Biochemist: The target is the ribonuclease P protein component from Bacillota.

Target sequence: MTFIKGLRLNKEFAEVYNKGGSVVNRFLVLYYLPKDQEYTRVGFSVGKKFGNAVKRNRMKRILREICRLHMKQINKGFNCIIIARPRGAGENYQTIEKSFLKLADKARLLRKEMLDCEIPSDSGDPVLS

Starting nanobody: QVQLVETGGGLVQPGGSLKLSCAASGSISGINTMGWYRQAPGKQRELVATMFDGGNTYSEDSVKGRFTISRDNAKNTVYLQMNSLKPEDTAVYYCNAKDPSEDRGDYWGQGTQVTVSS

Structural biologist: Every structure and outcome we discuss is computed, and none is measured.

Biochemist: What does Y58R, in the binder's CDR2, do?

Structural biologist: It is predicted to be strongly deleterious. In the starting design, our baseline, Y58 rests against the target's helical residues N10, K11 and A14. With arginine, no reliable binding pose emerges. Plausibly, a flexible positive side chain beside K11 is a poor substitute for a flat ring.

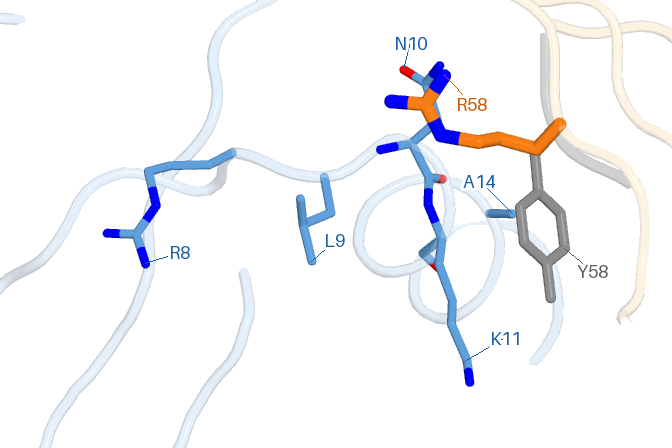
Y58R is overlaid on the baseline pose, with the old side chain gray, the new one orange, and target residues including N10, K11 and A14 blue. Throughout, dashed lines are the polar contacts of just the one model drawn; the text counts only contacts that most of the models share.

Biochemist: And Y58F at the same position?

Structural biologist: This is predicted to be deleterious, though less severely. Phenylalanine still meets target N10, K11 and A14. The tyrosine hydroxyl seems to matter, but the contacts don't show why.

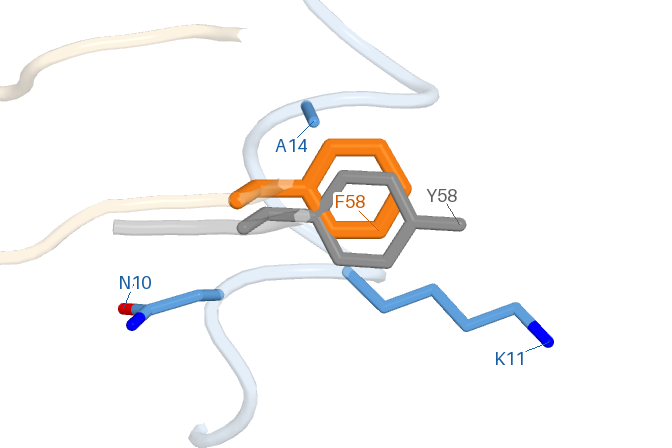
Y58F is shown with target N10, K11 and A14.

Biochemist: How about G30S in CDR1?

Structural biologist: The prediction is neutral, so the baseline keeps glycine. Either residue only grazes target K49. Elsewhere, binder S101 gains a backbone hydrogen bond to target R85, without a net advantage.

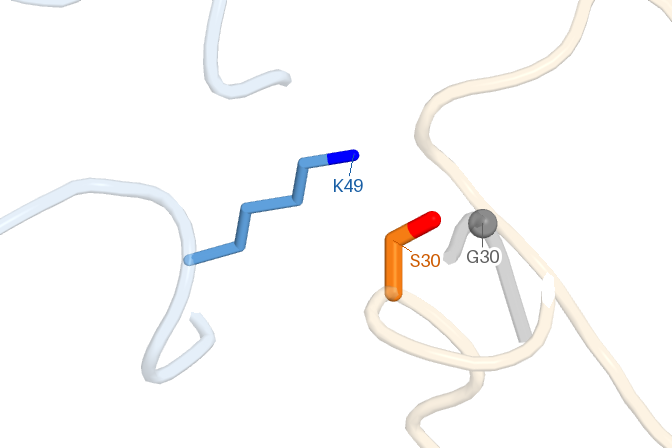
G30S appears beside target K49.

Biochemist: What if Y58F is paired with S101E in CDR3?

Structural biologist: Together they are predicted to be highly deleterious. Binder S101 originally brushes target loop residue R85, and this candidate cannot be placed with confidence. It fares worse than Y58F alone, suggesting that glutamate adds harm despite the nearby positive charge.

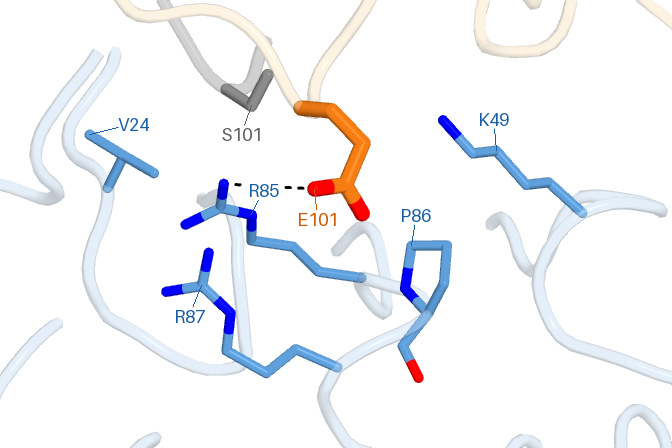
S101E is drawn with target V24, K49, R85, P86 and R87.

Biochemist: And G30I with Y58P?

Structural biologist: A strongly deleterious effect is predicted, with no dependable pose. Proline removes the ring that lies against target N10, K11 and A14 and restricts the backbone, while isoleucine adds bulk near target K49. Either could contribute.

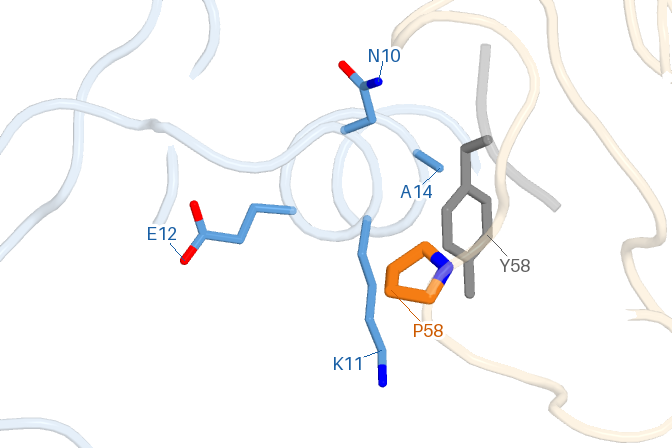
Y58P is superimposed on the baseline pose near target N10, K11, E12 and A14.

Biochemist: What does S101Q do by itself?

Structural biologist: It is predicted to be severely deleterious. Serine's contact with target R85 is marginal, yet glutamine leaves the binding mode unresolved. Both longer side chains, charged and uncharged, fare badly here, so I infer that this position prefers something small.

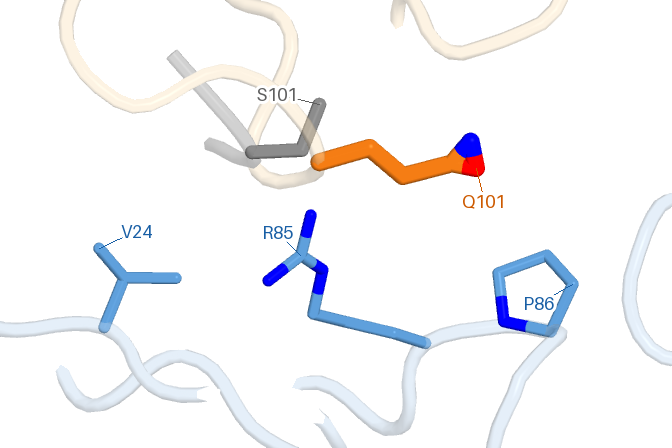
S101Q is shown near target V24, R85 and P86.

Biochemist: How does T33S in CDR1 fare?

Structural biologist: The prediction is strongly deleterious, and no convincing complex forms. Threonine only skims target Y17, so direct contact hardly explains this. Its extra methyl group may help shape the binder's loop.

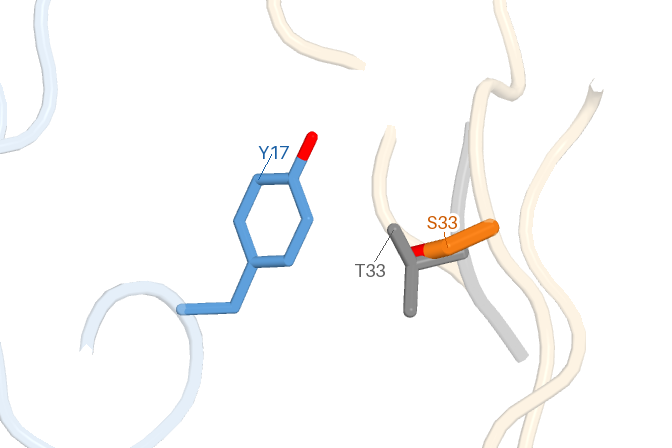
T33S appears next to target Y17.

Biochemist: What about K98R in CDR3?

Structural biologist: That is predicted to be neutral. Both long, positive side chains lie against target Y17. Binder P100 gains contact with that tyrosine, binder D103 meets target V24, and binder S101 forms a backbone hydrogen bond to target R85. The extra contacts bring no clear gain, so K98 stays.

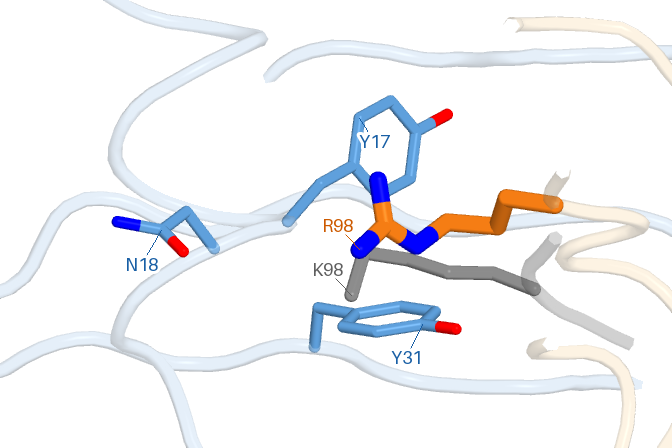
K98R is drawn with target Y17, N18 and Y31.

Biochemist: Suppose a candidate combines D53E in CDR2 with D103E in CDR3.

Structural biologist: The pair is predicted to be beneficial and becomes the baseline. Binder D53 scarcely reaches target G47 and K48, whereas E53 sits against both and hydrogen-bonds to the K48 backbone. Binder position 103 trades a faint contact with target V24 for one with R85. Binder T33 also settles against target Y17, and binder D99 gains a salt bridge to target K49. Longer reach with the same charge may suit this basic surface, but neither mutation can be credited alone.

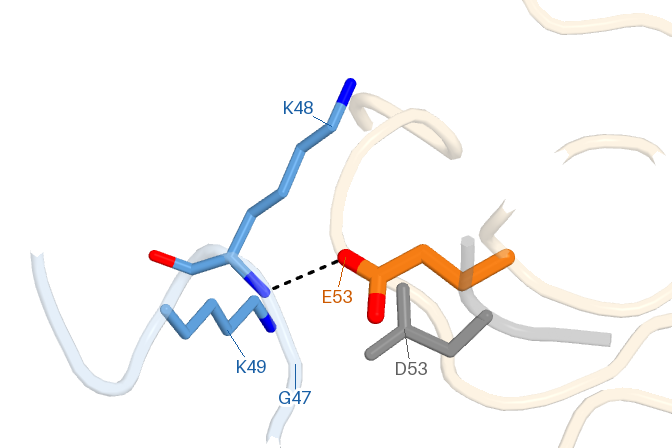
D53E is shown alongside target G47, K48 and K49.

Biochemist: From there, what does N56D in CDR2 do?

Structural biologist: It is predicted to be highly deleterious, although both residues just brush target N10. Binder E103 gains contact with target V24, but binder E53 loses its packing against target G47, and binder P100 loses a backbone hydrogen bond to target R85. The added charge may shift the wider interface.

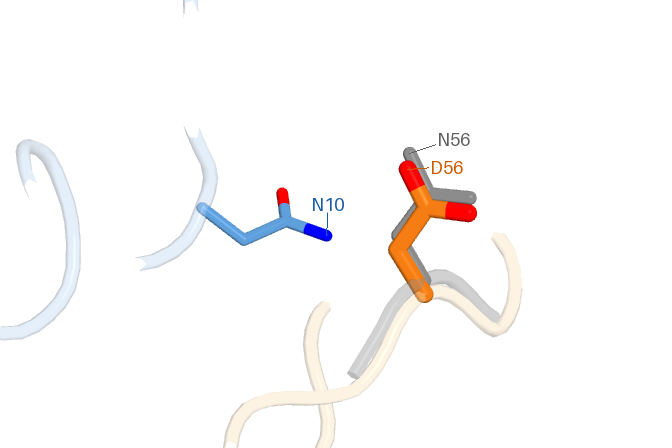
N56D appears beside target N10.

Biochemist: And F52I, also in CDR2?

Structural biologist: Expect a strongly deleterious effect. Binder F52 covers target N10, F13, A14 and Y17, while the isoleucine candidate has no trustworthy pose. A branched aliphatic side chain probably cannot span this helical patch as the ring does.

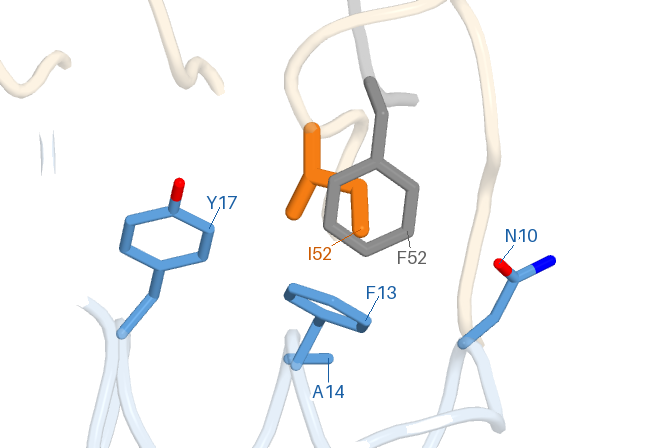
F52I is drawn with target N10, F13, A14 and Y17.

Biochemist: What happens with E53F plus E102T in CDR3?

Structural biologist: This combination is predicted to be severely deleterious, leaving the binder's placement uncertain. In the baseline, binder E53 engages target G47 and K48, and binder E102 lightly touches target R85. Removing two negative charges near basic residues may hurt, as may the bulky ring, but their effects can't be separated.

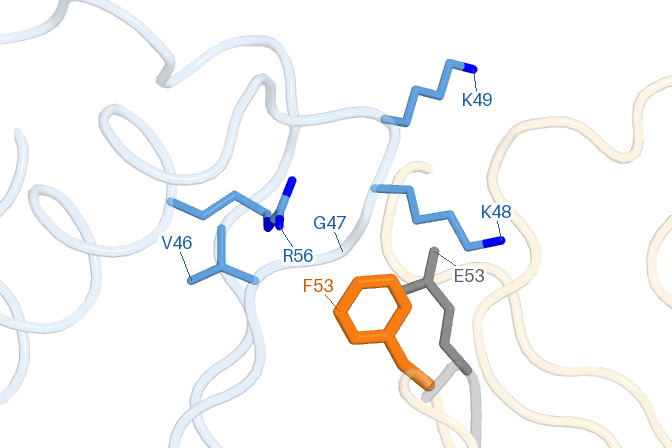
E53F is shown among target V46, G47, K48, K49 and R56.

Biochemist: How about T50M in CDR2?

Structural biologist: Methionine is predicted to be beneficial, and the baseline takes it on. Threonine hardly reaches target A14, whereas methionine nestles against both A14 and Y17. Its longer, flexible, nonpolar chain likely fills space along the helix, outweighing the lost packing between binder E53 and target K48.

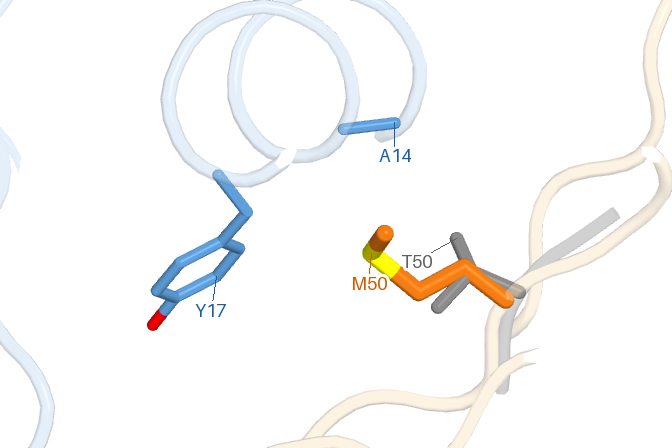
T50M appears with target A14 and Y17.

Biochemist: What does P100Y in CDR3 do?

Structural biologist: It is predicted to be beneficial and is carried forward. Tyrosine preserves proline's contact with target I83 and its backbone hydrogen bond to R85. It also reaches target strand residues V29 and Y31, hydrogen-bonding to the latter. A ring with a polar tip seems well matched to this surface, even though binder N32 loses a hydrogen bond to target Y17.

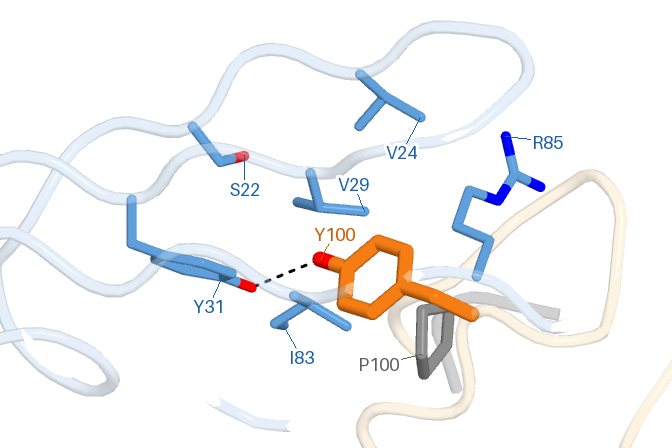
P100Y is drawn with target residues including V29, Y31, I83 and R85.

Biochemist: And F52W?

Structural biologist: The prediction is deleterious. Tryptophan retains target N10, F13 and Y17 but gives up A14. Binder L47 and E53 gain contacts, while binder N32, T33 and K98 lose theirs with target S45, Y17 and Y31, respectively. The larger ring may nudge its neighbours out of place.

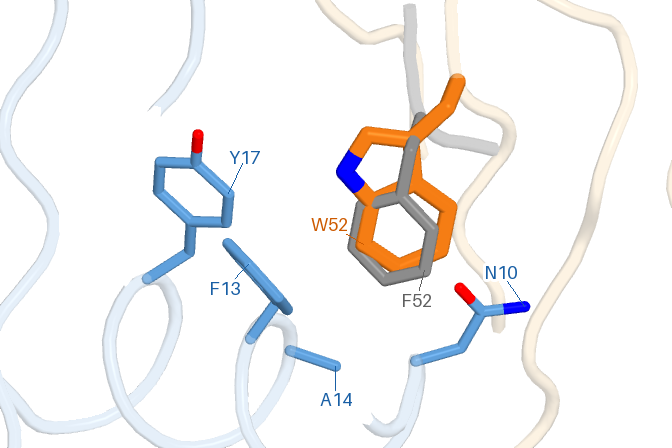
F52W is shown against target N10, F13, A14 and Y17.

Biochemist: What about D99E in CDR3?

Structural biologist: It is predicted to be deleterious. Aspartate forms a salt bridge with target K49, but glutamate finds no lasting partner. Binder K98, S101 and E102 also lose interactions with target Y31, K49 and R85, respectively. Since the charge is unchanged, length is the likely problem.

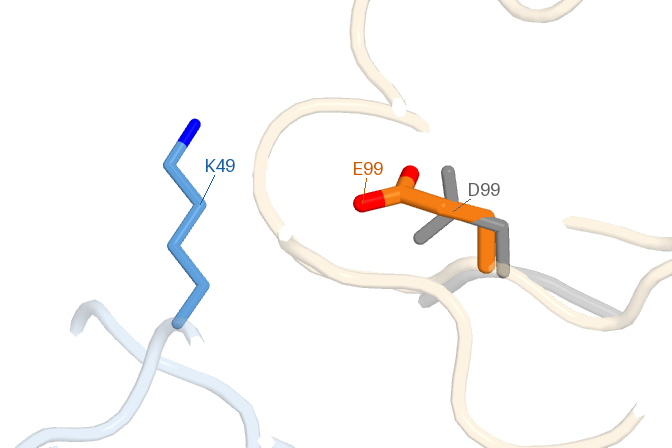
D99E appears beside target K49.

Biochemist: Which design comes out best overall?

Structural biologist: The one carrying T50M, D53E, P100Y and D103E. It is predicted to be far better than the start, with a confidently modelled interface.

Its sequence is: QVQLVETGGGLVQPGGSLKLSCAASGSISGINTMGWYRQAPGKQRELVAMMFEGGNTYSEDSVKGRFTISRDNAKNTVYLQMNSLKPEDTAVYYCNAKDYSEERGDYWGQGTQVTVSS

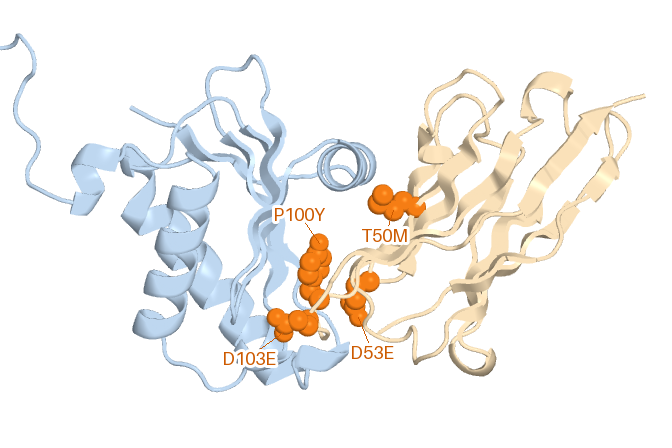
The whole complex shows the target in pale blue and the binder in pale orange, with the T50M, D53E, P100Y and D103E side chains as orange spheres.

Biochemist: So what does this target want from a binder?

Structural biologist: The predictions favor close packing on the target's helical face at N10, K11, F13, A14 and Y17. The binder supplies a flexible nonpolar chain at M50, a ring of just the size of F52, and a tyrosine at 58, supported by T33 and by lysine or arginine at 98. Against target strand residues V29, Y31 and I83, they favor binder Y100, an aromatic that can also hydrogen-bond.

Near the target's basic residues, they favor acids of suitable length: binder D99 pairs with target K49, and binder E103 with target R87. Glutamates at 53 and 103 are supported only as a pair, and E53 is not among the final design's main contacts.

In the binder, the predictions argue against isoleucine or tryptophan at 52, replacing Y58, lengthening D99 or S101, trimming T33 to serine, and making N56 acidic. Even a residue that scarcely meets the target can be costly to change.